# Substitutions in a minibinder against a Tessaracoccus YCII-related protein

A tryptophan on a β-strand marks the binding site on the target, a YCII-related domain-containing protein from Tessaracoccus. Neighbouring strands, helices and loops complete the surface facing a 64-residue minibinder. All structures here are modelled, and all binding effects are predicted from them rather than measured.

Target sequence: MPQFLLSVIHDGKPFAEDADQSEIFAAVDALNREMMDAGAWVFAGGLTPPSDARYVTSEGVVVEGPVLQYPDQVNGFWVIDVEDDAAALDWAKRAVATGCNPTVEVRPFQG

Starting binder: SSYSEEEQERIMRRNAERELRTMKRIARRKGMTRAEKREMLLYMKFTPGGPPLTEKDLEELLND

Modelled complex:
């Protein structure tokens, strides 16, 4: 089956410390378990904030910070193994519905 | 290939433990205050991969 990268896009705004956070955590946990039950889950993880990023230039120089200076940054991802694009988009819609972040980008792996 | 309930629990706990170790490593490297750790925690807790860190895990990070 084809594999897809679901990238969670954070808009740079901090999350509030209110009770909605525990509901979001539970929804993301439930989504991971649903993916695993369906045999779709390959790997997933959260990323550290963009301020912890570094990149290496073509000259081998290590530079602090993210390479792209956009407010929106990837803060996590799923890799899923599913039937087709429609199945991947359905999982991405469920991910958005958790409230974890406003946008999930879906990109197929080359193979 | 689906995962058994036991496999799911093992994966989720392993991912949570890795997340905690990563947060501690970053906090120590940057000399983070308790307030800075709390901000990092809020950013990182809404990510894919595993169950939420427990209250015990959170206390361990903030007091590290």
């Amino acid at each position: 089956m084809p594999q897809f990268l679901l990238s969670v896009i954070h808009d740079g705004k901090p999350f509030a410390e209110d009770a909605d956070q525990s509901e979001i955590f539970a929804a993301v946990d439930a989504l991971n378990r649903e993916m695993m039950d369906a045999g779709a889950w390959v790997f997933a993880g959260g990323l550290t904030p963009p301020s912890d990023a570094r990149y290496v230039t073509s000259e081998g120089v290590v530079v602090e910070g993210p390479v792209l200076q956009y407010p929106d940054q990837v803060n996590g991802f799923w890799v899923i193994d599913v039937e087709d694009d429609a199945a991947a988009l359905d999982w991405a819609k469920r991910a958005v519905a958790t409230g974890c972040n406003p946008t999930v980008e879906v990109r197929p792996f080359q193979g | 290939s689906s995962y058994s309930e036991e496999e799911q629990e093992r994966i989720m706990r392993r991912n949570a433990e890795r997340e905690l170790r990563t947060m501690k490593r970053i906090a120590r490297r940057k000399g983070m205050t308790r307030a800075e750790k709390r901000e990092m925690l809020l950013y990182m807790k809404f990510t894919p991969g595993g169950p939420p860190l427990t209250e015990k895990d959170l206390e361990e990070l903030l007091n590290d």

Each step alters the working design, the best so far, and is compared with it. Substituted residues always belong to the binder.

## 1. Tyr43Phe

Tyr43, in binder helix 2, rests against target His10, Thr48, Pro49, Pro50 and Asn75. Introducing Tyr43Phe is predicted to leave binding intact. Phenylalanine keeps most contacts, trading target Thr48 for Phe15, so the hydroxyl appears dispensable. Tyr43 stays.

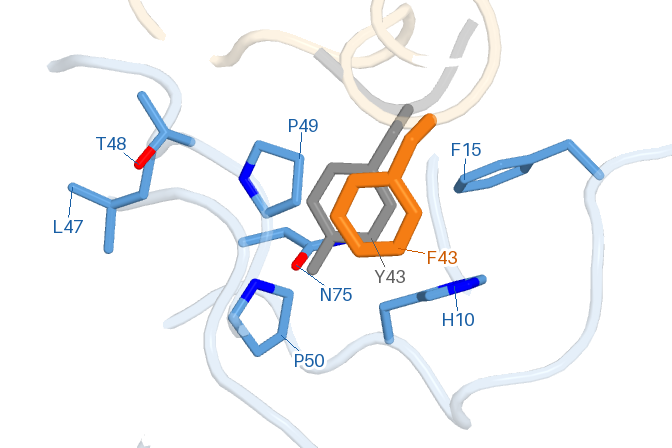
Tyr43Phe, with the old side chain gray, the new one orange, and target residues including His10, Phe15 and Pro49 blue. Throughout, dashed lines are the polar contacts of just the one model drawn; the description keeps to bonds found in a majority of the models.

## 2. Pro51Tyr + Pro52Gly

In the loop after helix 2, Pro51 grazes target Asp29, while Pro52 meets target Phe25 and Asp29. Predicted binding improves over the working design, and both substitutions are kept. Tyr51 contacts target Asp29, Asn32 and Ala44, hydrogen-bonding to the Ala44 backbone. Gly52, whose backbone has the NH that proline lacks, bonds to Asp29. Either change could underlie the gain.

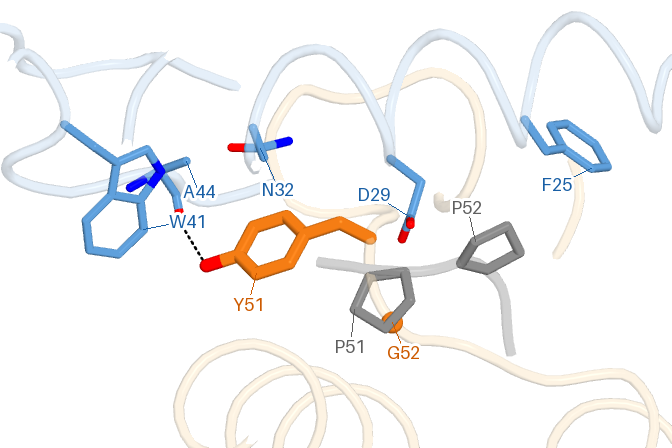
Pro51Tyr + Pro52Gly beside target Phe25, Asp29, Asn32, Trp41 and Ala44.

## 3. Lys30Phe

Lys30, in helix 1, forms a salt bridge with target Asp52. Lys30Phe yields a far looser binder in the prediction and is discarded. The variant cannot be placed reliably on the target. Phenylalanine cannot form that salt bridge, which may contribute.

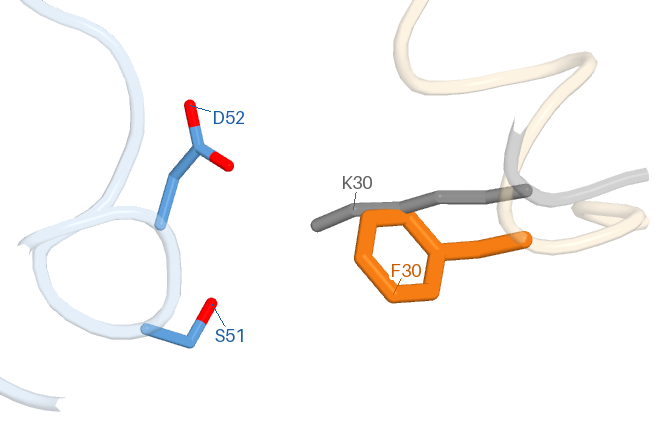
Lys30Phe near target Ser51 and Asp52.

## 4. Ser1Leu + Lys45Met

The N-terminal Ser1 brushes target Gly39, and Lys45 in helix 2 lies against target Phe25. The pair is expected to come out level with the working design and is not adopted. Both contacts persist, and methionine plausibly stands in for lysine's aliphatic stem against the ring.

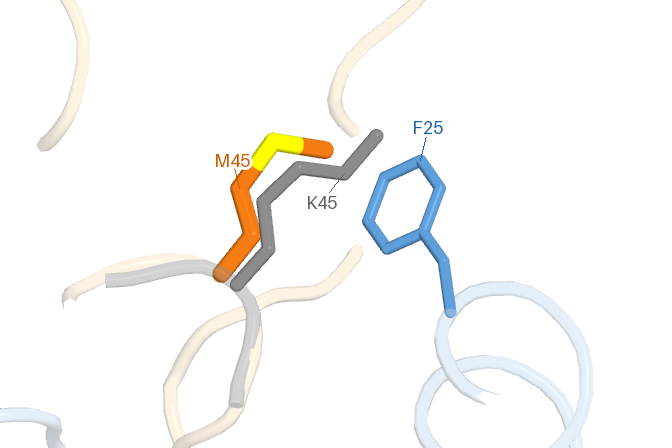
Lys45Met beside target Phe25.

## 5. Phe46Leu

Phe46, ending helix 2, sits among target Phe15, Ile24, Phe25 and Cys100, its backbone bonded to target Asn75. Phe46Leu probably makes no difference to modelled binding, so Phe46 stays. Leucine loses the hydrogen bond but keeps the hydrophobic partners, suggesting that this patch does not require an aromatic ring.

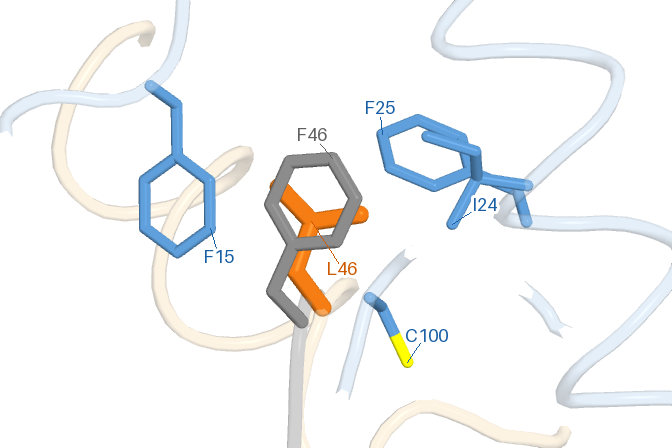
Phe46Leu among target Phe15, Ile24, Phe25 and Cys100.

## 6. Glu9Leu + Lys45Pro

Glu9, in helix 1, forms a salt bridge with target Arg33, and Lys45 touches target Phe25. In this variant, predicted recognition of the target is far poorer, and the pair is dropped. No dependable binding arrangement emerges. Leucine removes a charge pair and proline may distort helix 2, but their effects cannot be separated.

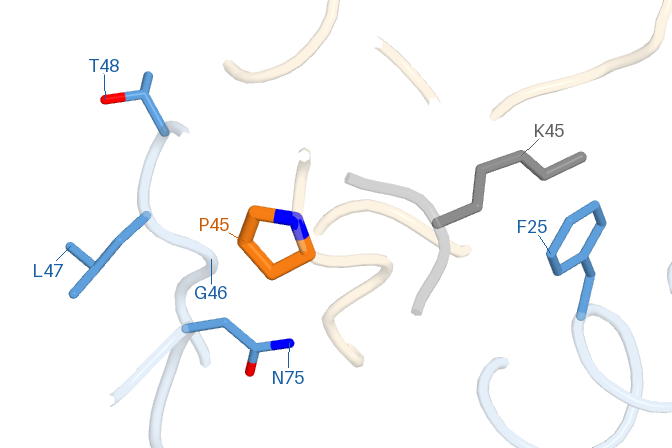
Lys45Pro laid onto the earlier design's pose, with target Phe25, Gly46, Leu47, Thr48 and Asn75.

## 7. Ile11His

Ile11, in helix 1, leans on target Met36 and Trp41. Introducing Ile11His is predicted to lower binding, so Ile11 stays. Histidine reaches the same partners, but binder Tyr3 and Gly52 lose hydrogen bonds to target Trp41 and Asp29, respectively. A polar ring probably suits this nonpolar surface less well.

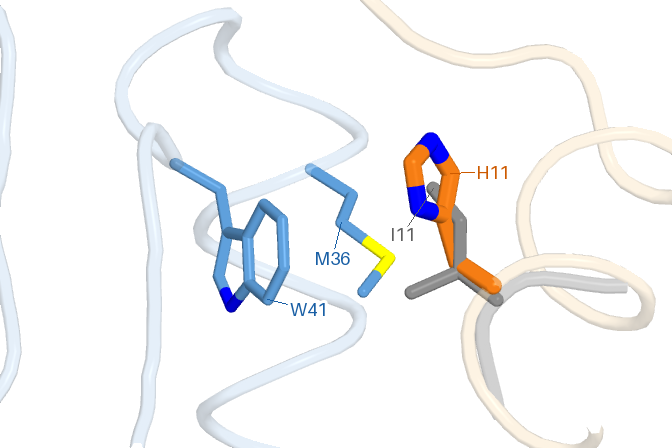
Ile11His against target Met36 and Trp41.

## 8. Phe46Ile + Tyr51Leu

Phe46 occupies its hydrophobic patch, while Tyr51 touches target Asp29, Asn32 and Ala44. Computed binding deteriorates relative to the working design, and the pair is set aside. Ile46 contacts target Phe15, Cys100 and Asn101. Leu51 retains only Asn32 and has no hydroxyl for the Ala44 backbone, a possible cause that this step alone cannot establish.

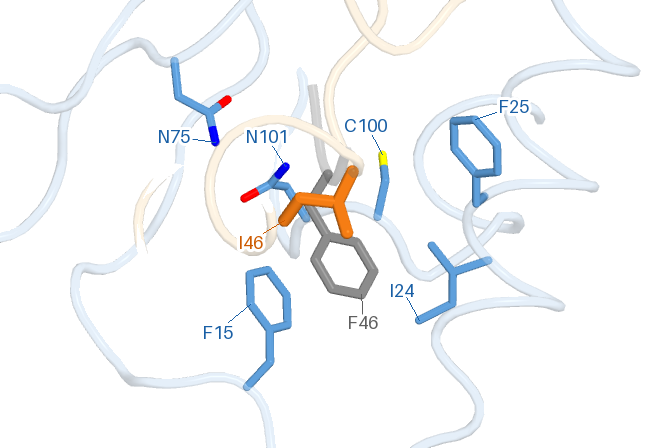
Phe46Ile with target Phe15, Ile24, Phe25, Asn75, Cys100 and Asn101.

## 9. Tyr43Trp + Phe46Tyr

Tyr43 now touches target Phe15, Pro49, Pro50 and Asn75, while Phe46 meets target Phe15, Ile24, Phe25 and Cys100. The pair yields a binder predicted to match the working design and is not kept. Trp43 and Tyr46 hydrogen-bond to the target backbone at Leu47 and Ala16, respectively. These bonds may merely repay the cost of shedding water.

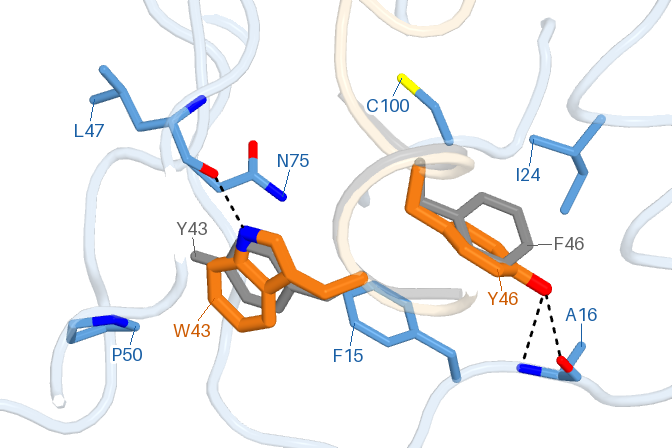
Tyr43Trp + Phe46Tyr with target residues including Phe15, Ala16, Leu47 and Pro50.

## 10. Phe46Ile

Phe46, still among target Phe15, Ile24, Phe25 and Cys100, is now replaced alone. Phe46Ile is expected to come out ahead of the working design and is carried forward. Isoleucine keeps all these partners but Phe25. Binder Lys45 gains a salt bridge to target Asp29, and binder Tyr51 reaches target Trp41. Since leucine was neutral, the β-branched shape may be what helps. The step 8 variant differs only by Tyr51Leu, which implicates that substitution in the earlier loss.

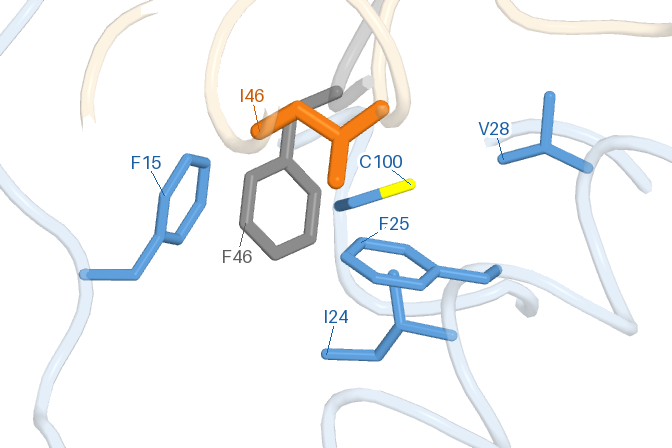
Phe46Ile among target Phe15, Ile24, Phe25, Val28 and Cys100.

## 11. Met12Ile + Leu42Phe

Met12, in helix 1, lies along target Asp29 and Arg33, and Leu42, in helix 2, touches target Gln21 and Phe25. The pair is predicted to impair binding severely and is rejected. Phe42 adds target Phe15, but Ile12 loses Asp29, as do the binder's Lys45 salt bridge and Gly52 hydrogen bond. Disruption around Asp29 is a plausible cause, attributable to either substitution.

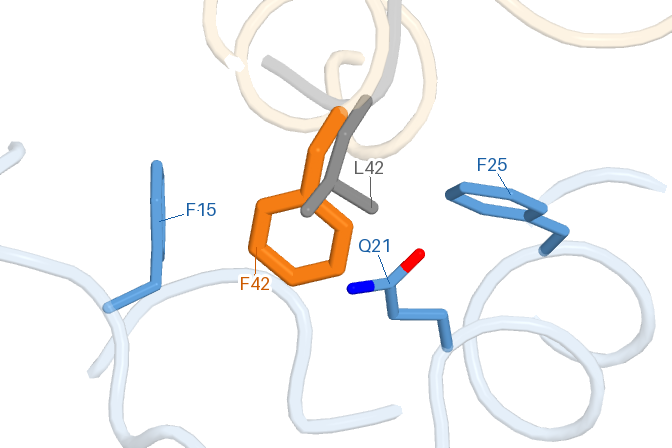
Leu42Phe beside target Phe15, Gln21 and Phe25.

## 12. Gln8Asn + Pro48Val

Gln8, in helix 1, touches target Met36 and hydrogen-bonds to Asp37. Pro48, in the binder loop, nestles against target Val8, Gly76, Phe77 and Trp78. Predicted recognition is poorer in this variant, and neither change is kept. Asn8 preserves its contacts, whereas Val48 exchanges target Val8 for Ala44 and Gly45, and binder Thr47 leaves target Gly46. Losing proline's rigidity may unsettle the loop, although Asn8 could also contribute.

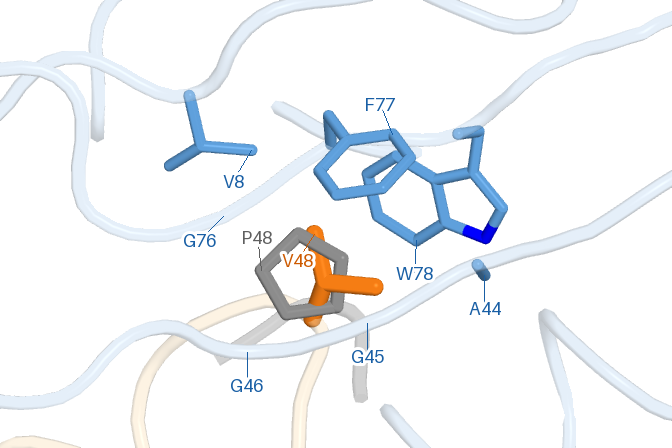
Pro48Val with target residues including Val8, Ala44, Phe77 and Trp78.

## 13. Leu42Lys

Leu42 rests on target Gln21 and Phe25. Introducing Leu42Lys is predicted to leave binding about the same, and it is not adopted. Lysine keeps only Gln21, and the salt bridge from binder Lys45 to target Asp29 disappears, suggesting that neither lost contact is essential.

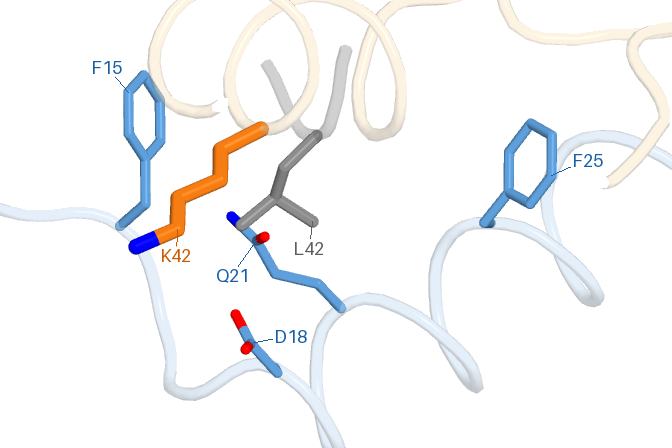
Leu42Lys near target Phe15, Asp18, Gln21 and Phe25.

## 14. Leu41Phe

Leu41, in helix 2, makes no consistent contact with the target. With Leu41Phe, modelled binding improves, and the substitution joins the working design. Phe41 reaches target Phe25, probably because the larger ring spans a gap that leucine cannot.

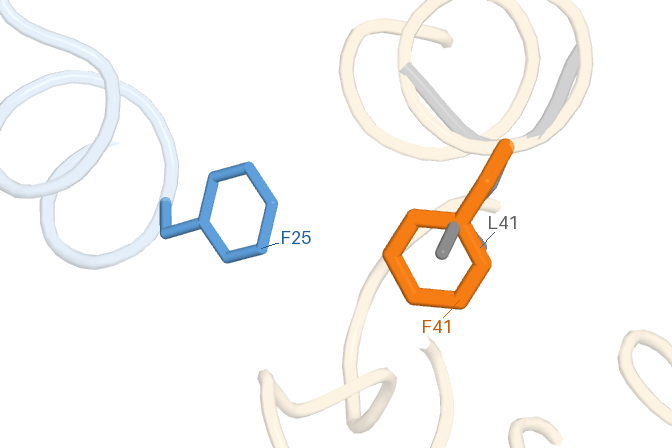
Leu41Phe beside target Phe25.

## 15. Gln8Lys + Met12Lys

Gln8 contacts target Met36 and Asp37, and Met12 contacts target Asp29 and Arg33. The pair yields a much looser predicted binder and is discarded. Lys8 and Lys12 form salt bridges with Asp37 and Asp29, respectively, but Lys8 also approaches the positive Arg33. Binder Tyr3 loses its backbone bond to Met36, and binder Phe41 leaves target Phe25. Repulsion and disturbed packing may outweigh the new charge pairs.

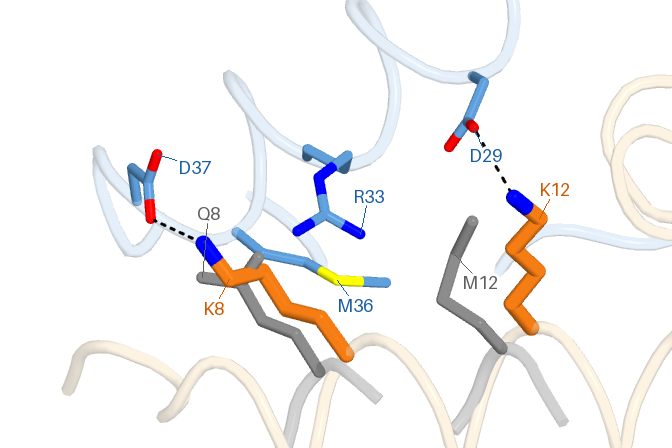
Gln8Lys + Met12Lys with target Asp29, Arg33, Met36 and Asp37.

## 16. Ser2Ala + Leu42Ile

Ser2, near the N terminus, touches target Asp37, and Leu42 meets target Gln21 and Phe25. Predicted recognition is better in this variant, and both substitutions are kept. Ala2 only skims the target, while Ile42 adds target Pro14 and Phe15. Binder Ile46 gains Pro14 and Phe25, although binder Phe41 loses Phe25. Broader hydrophobic packing is a likely reason, but neither substitution is tested alone.

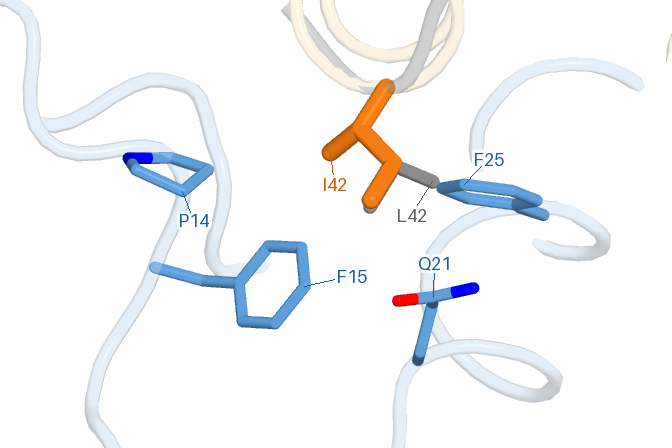
Leu42Ile among target Pro14, Phe15, Gln21 and Phe25.

## The final design and what the target favours

The best design carries Ser2Ala + Leu41Phe + Leu42Ile + Phe46Ile + Pro51Tyr + Pro52Gly. It is predicted to bind far better than the starting binder, through a confidently modelled interface.

Final binder: SAYSEEEQERIMRRNAERELRTMKRIARRKGMTRAEKREMFIYMKITPGGYGLTEKDLEELLND

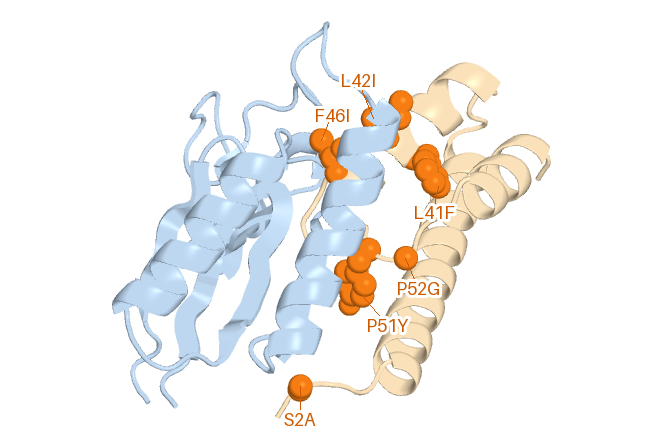
The final complex, with the target pale blue, the binder pale orange and side chains that differ from the start as orange spheres.

In the binder loop, the predictions favour Pro48 against target Trp78, Tyr51 against target Asn32, Trp41 and Ala44, and Gly52 bonded to target Asp29. In helix 2, they favour isoleucines at 42 and 46, facing target Pro14, Phe15 and Phe25. Phenylalanine is preferred at 41, although its target contact does not persist. Position 43 tolerates each aromatic residue tried.

Near the binder's N terminus, the favoured arrangement has Tyr3 and a nonpolar residue at 11 covering target Met36 and Trp41. Binder Gln8, Glu9 and Met12 meet the target helix bearing Asp29, Arg33 and Asp37.

The predictions disfavour histidine at 11, leucine at 51 and phenylalanine at 30, even though Lys30 is not among the final contacts. They also disfavour Glu9Leu + Lys45Pro, Met12Ile + Leu42Phe, Gln8Asn + Pro48Val and Gln8Lys + Met12Lys, without resolving individual blame. Added hydrogen bonds or salt bridges do not by themselves ensure better predicted binding.